User: Which surface of the fungal CipC protein does this antibody Fv cover?

Target: MGFFENFSSHAEAHEEVMNAPHKASLSHELIAGAAAYEAAKAYEDHVQRNGKPESHAKAKEILAGFAGAFTDRIIETKGLDFIDREKVKRQAHEHAEDALGREY

Starting design: VH: QVQLVQSGAEVKKPGASVKVSCKASGYNFTNSGINWVRQATGQGLEWMGWINGYNGGTGYAQKFQGRVTMTRNTSISTAYMELSSLRSEDTAVYYCARPNPDGLSDTYAYWGQGTTVTVSS VL: QSVLTQPPSVSAAPGQKVTISCSGSSSNIGRSYVSWYQQLPGTAPKLLIYDNNKRPSGIPDRFSGSKSGTSATLGITGLQTGDEADYYCGTRDYSLSDAGVFGGGTKLTVL

Co-folded model of the target and the binder:
Amino acid sequence: MGFFENFSSHAEAHEEVMNAPHKASLSHELIAGAAAYEAAKAYEDHVQRNGKPESHAKAKEILAGFAGAFTDRIIETKGLDFIDREKVKRQAHEHAEDALGREY
Amino acid sequence: QVQLVQSGAEVKKPGASVKVSCKASGYNFTNSGINWVRQATGQGLEWMGWINGYNGGTGYAQKFQGRVTMTRNTSISTAYMELSSLRSEDTAVYYCARPNPDGLSDTYAYWGQGTTVTVSS
Amino acid sequence: QSVLTQPPSVSAAPGQKVTISCSGSSSNIGRSYVSWYQQLPGTAPKLLIYDNNKRPSGIPDRFSGSKSGTSATLGITGLQTGDEADYYCGTRDYSLSDAGVFGGGTKLTVL
């Protein structure tokens, strides 16, 4: 079972966010779930292509980087300029990190 | 002390094939991919593709689809790149490179010494 | 014809600083992370910068990287004659089946 498939509720958040119109009223939790989904997917690609990070701590750093980048992309793409980016990034990182802990 | 050591220089005729080897040491070979990058004389770097060290999965640059085959032998920690139907414009130095798995993107942190392949008639 | 555009050459005197630009698109630099490589004459490339602005161990802090939009910049301060080399930017391009791509390279001359 892949890291990605342990994320069914975040997959639903991701689908809702991706289908939302520009400037939609999206909650911090919904955006964080969507970003965590993308981060998990990017992490699986990273491992396939580049190998497993040397430690859990480094894996968490990688996930945080992806979660932050995808949070920014969602906010920019959907025109959500009034969202607390740092709060969403922390929530997205926490969601992805929880899944990582169960895998490692 | 990650180290990538490549096979020696090759001289080939047009239409032939070449197979370059890249022997890895200083890490668990199956934990990382190997990328292949070439550089013609006086030219820039050109990414050719990659191979997963564990399962042998590959991805190739579109330019080389159908002419390149990347393989590995995990028991001797060695990756291979074979390029067929060689032409004069394939004359280049061929590098293998290992990414840094602790970076967010494809980063080529460790490089082989390069293998010169000369294609001449 | 490189996917990423770099100036073909730059020059500056020892002790000065120089910047090297790398222009891409929304399918590469705009969506991915940038790395920079130094290639001294007759040698394999060496990683200088990864993840846009991080230095591997052993790379002095006079080398710096940044990214803005679809462009990236390598900065080198306190130029030394040993910095004469070719410099390449690299990233992933999502419109080219996730291929790696490099800039055409910039020759740095330290006068």

Reply: It covers a polar helix end around R49 and N50, the following loop, and a helical face bearing I62, G65 and F66. All structures here are modelled, and every verdict on binding is a prediction drawn from them, not a measurement. H: and L: mark the binder's heavy and light chains, each numbered sequentially; target residues have no prefix.

User: Does H:D102I/H:D106E/L:R92Y leave binding unchanged?

Reply: H:D102 hydrogen-bonds to the E54 backbone and touches K58. H:D106 forms a salt bridge with R49 and a hydrogen bond to N50, while L:R92 pairs with D45 and lies against R49. Predicted binding goes down, so the start remains the working design. The mutant cannot be placed reliably, leaving the cause unclear.

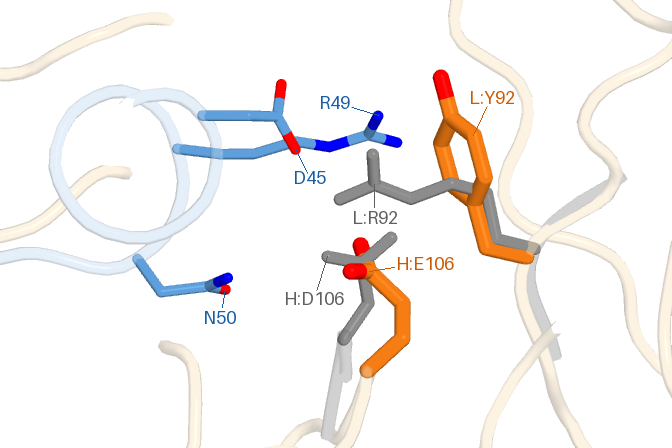
L:R92Y and H:D106E are overlaid on the earlier pose, with old side chains gray, new ones orange, and target D45, R49 and N50 blue. Only one of the repeated predictions is pictured each time, with dashes for its possible hydrogen bonds; the discussion ignores those that don't recur across predictions.

User: Say what L:Y33F does to the interaction.

Reply: L:Y33 rests against F66. The mutation tightens the modelled interaction and enters the working design. Phenylalanine reaches both F66 and A69, suggesting that this nonpolar patch prefers a ring without the hydroxyl.

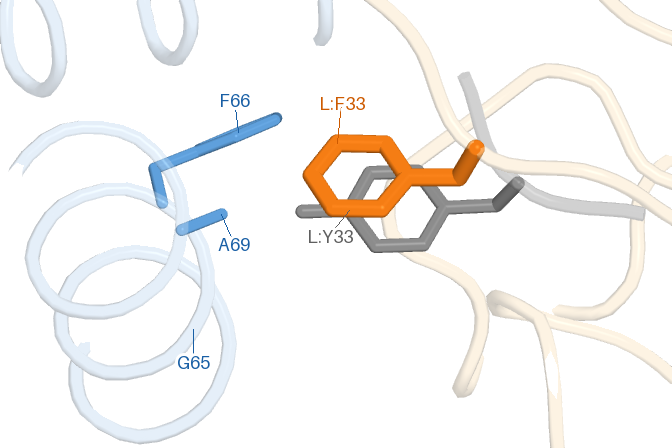
L:Y33F is shown with target G65, F66 and A69.

User: Evaluate the effect of H:G33N/H:G103V/H:T107S on affinity.

Reply: H:G33 grazes R49 and N50, H:G103 grazes H46, and H:T107 makes no lasting contact. Predicted affinity increases greatly, and all three mutations are kept.

H:N33 packs against R49 and N50 and hydrogen-bonds to the R49 backbone. H:V103 only brushes H46 and I62, and H:S107 stays clear. Elsewhere, H:D102 gains packing on E54 and L:R92 loses its D45 salt bridge. Filling the space beside the helix end plausibly helps, though no mutation is isolated.

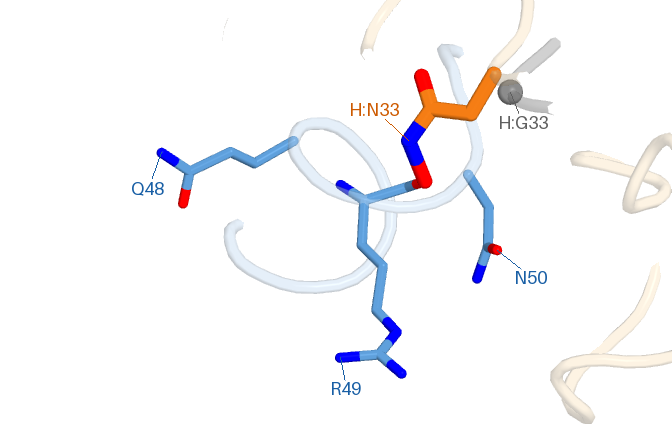
H:G33N is shown with target Q48, R49 and N50.

User: Comment on whether H:P99G/H:L104V/L:F33R favours binding.

Reply: H:P99 touches N50, H:L104 covers I62, G65 and F66, and L:F33 meets F66 and A69. The combination strongly disfavours predicted binding and is dropped. No dependable pose emerges, but a looser loop, a shorter hydrophobic side chain and a charge on a nonpolar patch could each contribute.

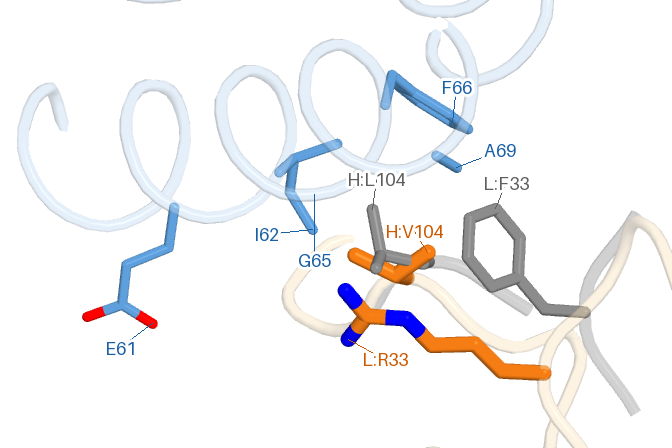
H:L104V and L:F33R are shown with target I62, G65, F66 and A69.

User: Does L:A99E leave binding unchanged?

Reply: L:A99 only skims R49. Predicted binding is about the same, and alanine stays. Glutamate also just skims R49, forming no salt bridge, while H:D102 loses its E54 packing. An opposite charge merely nearby seems to add little.

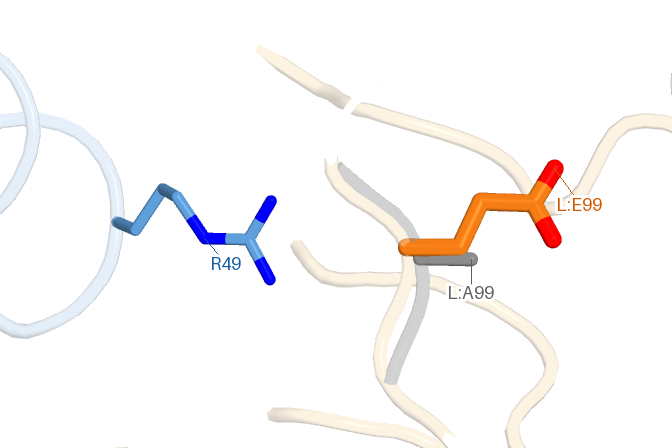
L:A99E is shown with target R49.

User: What does H:P101A/H:D106S/L:R92N do to the interaction?

Reply: H:P101 touches G51 and hydrogen-bonds to H46 through its backbone, H:D106 holds R49 and N50, and L:R92 flanks R49. The modelled interaction loosens, so the working design stands.

H:A101 keeps proline's contacts and adds N50, and L:N92 still touches R49. H:S106 retains the N50 hydrogen bond without the salt bridge, one possible source of the loss.

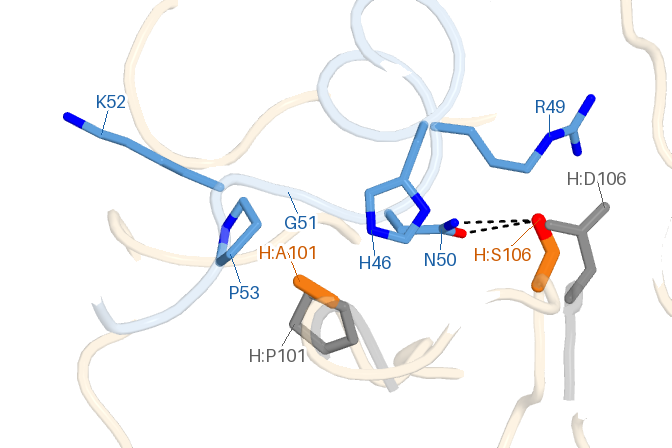
H:P101A and H:D106S are shown with target H46, R49, N50 and G51.

User: How does H:D106S alone affect affinity?

Reply: The aspartate pairs with R49 and hydrogen-bonds to N50. Computed affinity decreases, and the mutant is set aside. Serine keeps only the N50 bond. L:D98 trades its backbone hydrogen bond to R49 for packing and a salt bridge, and L:R92 regains D45, yet these apparently cannot replace the charge at H:106.

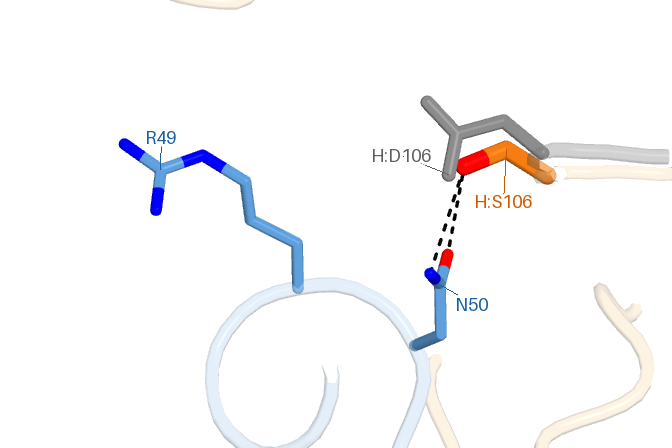
H:D106S is shown with target R49 and N50.

User: Does H:D106A favour or disfavour binding?

Reply: This replaces the same partner of R49 and N50. It strongly disfavours predicted binding, so aspartate stays. Alanine scarcely reaches N50 and makes neither polar contact, although H:P101 picks up K52. The decline from aspartate through serine to alanine suggests that both the salt bridge and the hydrogen bond count.

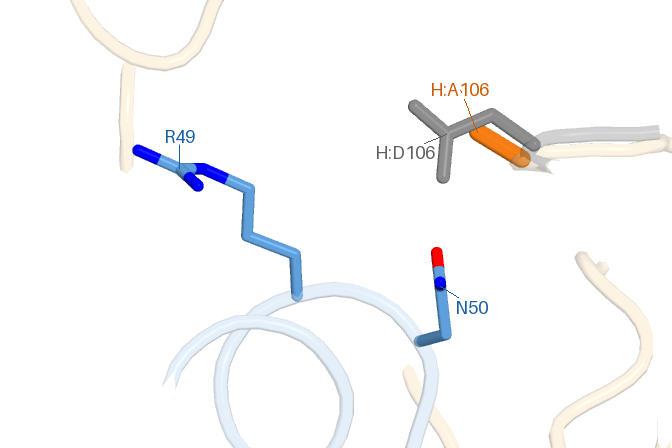
H:D106A is shown with target R49 and N50.

User: Is binding unchanged by H:N33W/H:P99H/H:P101S?

Reply: H:N33 bonds to the R49 backbone, H:P99 rests on N50, and H:P101 meets H46 and G51. Predicted binding falls sharply, and nothing is kept. The pose is too uncertain to give contacts. Bulky rings may crowd the helix end, and losing two prolines may slacken CDR-H3.

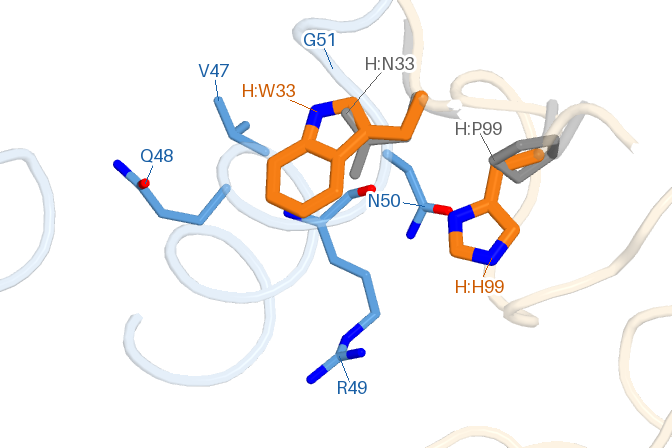
H:N33W and H:P99H are shown with target Q48, R49, N50 and G51.

User: Say what L:R92Q does to the interaction.

Reply: L:R92 packs against R49 despite their shared positive charge. The modelled interaction loosens, and arginine stays. Glutamine keeps the packing and hydrogen-bonds to R49, while H:P101 gains N50. However, the hydrogen bonds from H:N52 to Q48 and from L:D98 to R49 disappear, which may outweigh those gains.

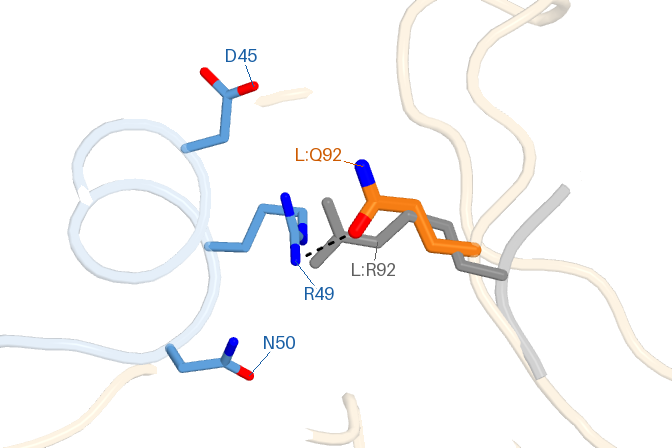
L:R92Q is shown with target D45, R49 and N50.

User: Evaluate the effect of H:W50D/H:V103Y/L:F33M on affinity.

Reply: H:W50 lies against R49, H:V103 brushes H46 and I62, and L:F33 covers F66 and A69. Predicted affinity decreases greatly, and the mutant is dropped.

H:D50 hardly reaches R49, H:Y103 remains marginal, and L:M33 has no stable contact. Losing two aromatic contacts is the likely cost, even though H:P101 gains K52 and L:R92 regains D45.

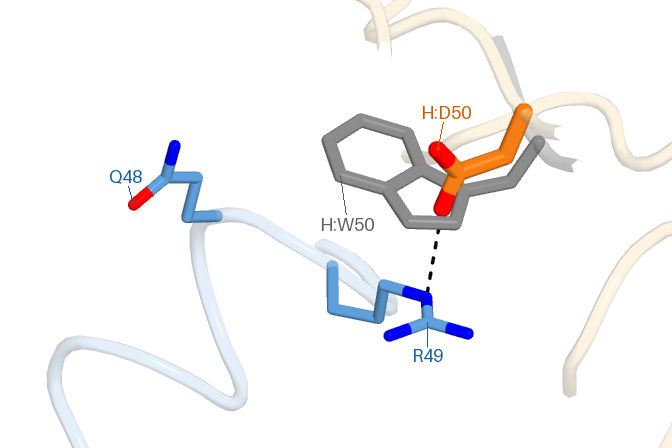
H:W50D is shown with target Q48 and R49.

User: Comment on whether H:N33P/H:D102A/H:D106T favours binding.

Reply: H:N33 and H:D102 bond to the backbones of R49 and E54 respectively, and H:D106 holds R49 and N50. The set strongly disfavours computed binding and is not kept.

H:P33 still packs but cannot donate a hydrogen bond, H:A102 leaves E54 and K58 to graze I62, and H:T106 holds only N50. These polar losses probably outweigh a new backbone bond between H:N31 and K52 and the restored pairing of L:R92 with D45.

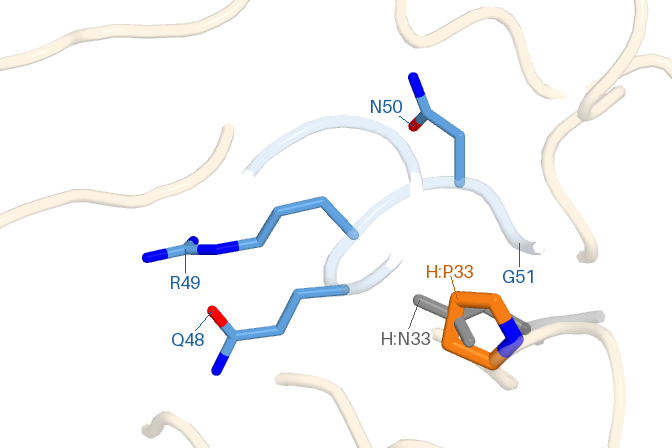
H:N33P is shown with target Q48, R49, N50 and G51.

User: Does L:R92D leave binding unchanged?

Reply: L:R92 sits against the like-charged R49. Predicted binding drops steeply, so the working design stands. Aspartate does form a salt bridge with R49, and L:R31 gains one with E38, but L:D98 loses its backbone bond to R49, as it does with glutamine. Arginine may help organise this loop, though the contacts do not explain so large a drop.

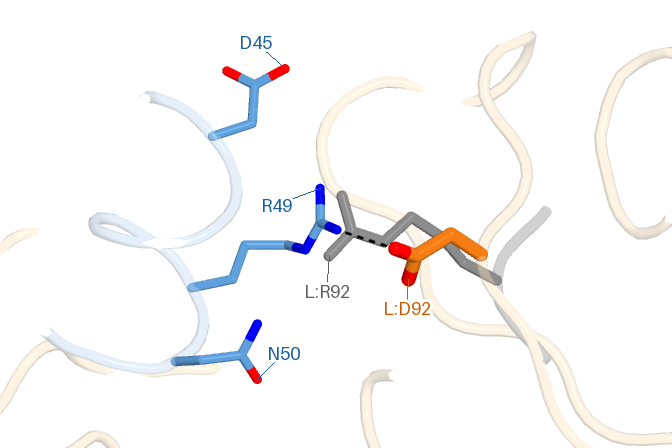
L:R92D is shown with target D45, R49 and N50.

User: What does H:N33I/H:G57N/L:S97G do to the interaction?

Reply: H:N33 packs against R49 and N50 and bonds to the R49 backbone; the other two make no lasting contact. The modelled interaction holds about level, and the working design is unchanged.

H:I33 keeps the packing without the bond, H:N57 grazes Q48, L:G97 stays clear, and L:R92 regains D45. Packing may therefore matter more than the bond at H:33, unless the other changes compensate.

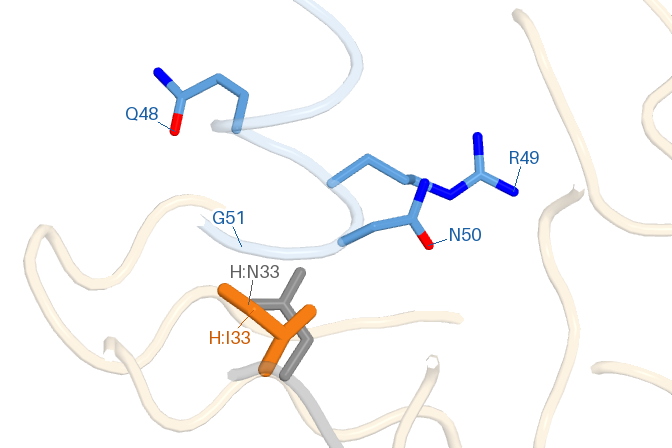
H:N33I is shown with target Q48, R49, N50 and G51.

User: How does H:Y108F/L:F33Y/L:G100F affect affinity?

Reply: H:Y108 has no stable contact, L:F33 covers F66 and A69, and L:G100 skims R49. Predicted affinity decreases greatly, and the mutant is dropped.

L:Y33 loses A69 and neither new phenylalanine engages the target, while H:N31 and H:P101 pick up K52. The result fits the earlier preference for phenylalanine at L:33, but bulk replacing L:G100 could also distort its loop.

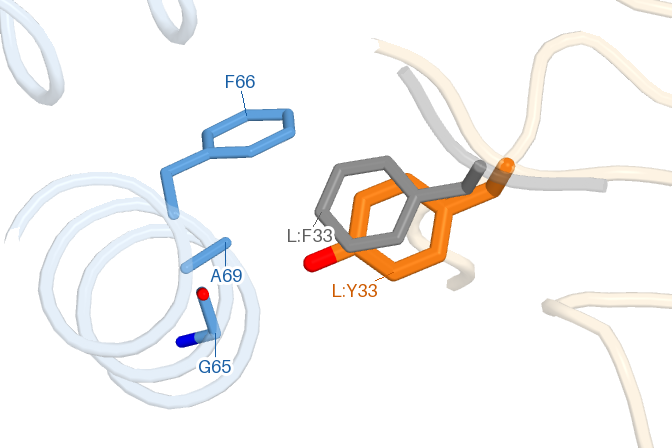
L:F33Y is shown with target G65, F66 and A69.

User: Which design comes out best overall?

Reply: It is the one carrying H:G33N/H:G103V/H:T107S/L:Y33F, predicted to bind far better than the start, with moderate confidence in its interface.

Final design: VH: QVQLVQSGAEVKKPGASVKVSCKASGYNFTNSNINWVRQATGQGLEWMGWINGYNGGTGYAQKFQGRVTMTRNTSISTAYMELSSLRSEDTAVYYCARPNPDVLSDSYAYWGQGTTVTVSS VL: QSVLTQPPSVSAAPGQKVTISCSGSSSNIGRSFVSWYQQLPGTAPKLLIYDNNKRPSGIPDRFSGSKSGTSATLGITGLQTGDEADYYCGTRDYSLSDAGVFGGGTKLTVL

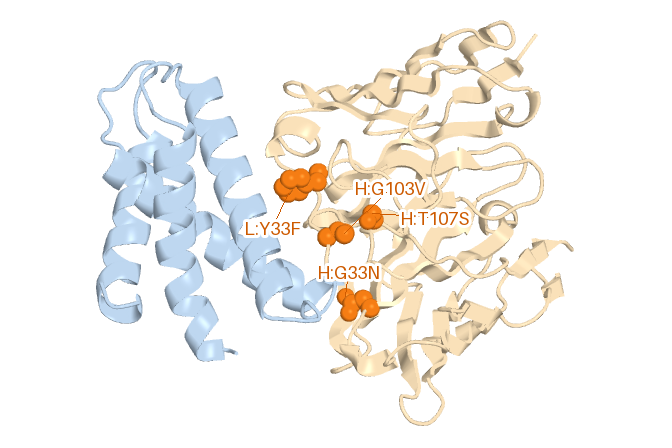
The final complex is shown with the target pale blue, the binder pale orange, and side chains that differ from the start as orange spheres.

User: What does this target want from a binder?

Reply: The predictions favour enclosing R49 and N50. The clearest preferences are aspartate at H:106, which engages both, and arginine at L:92, despite its charge. H:W50, H:P99 and the L:D98 backbone surround them too, along with a medium-sized side chain at H:33, asparagine or perhaps isoleucine. H:N52, H:P101 and H:D102 add hydrogen bonds nearby.

On the nonpolar helix, the predictions favour phenylalanine at L:33 against F66 and A69, with H:L104 alongside. They argue against removing the H:106 charge or replacing L:R92 simply to complement R49. Less certainly, since these mutations come in groups, they also disfavour stripping aromatic contacts, crowding the helix end and putting charge on the F66 patch.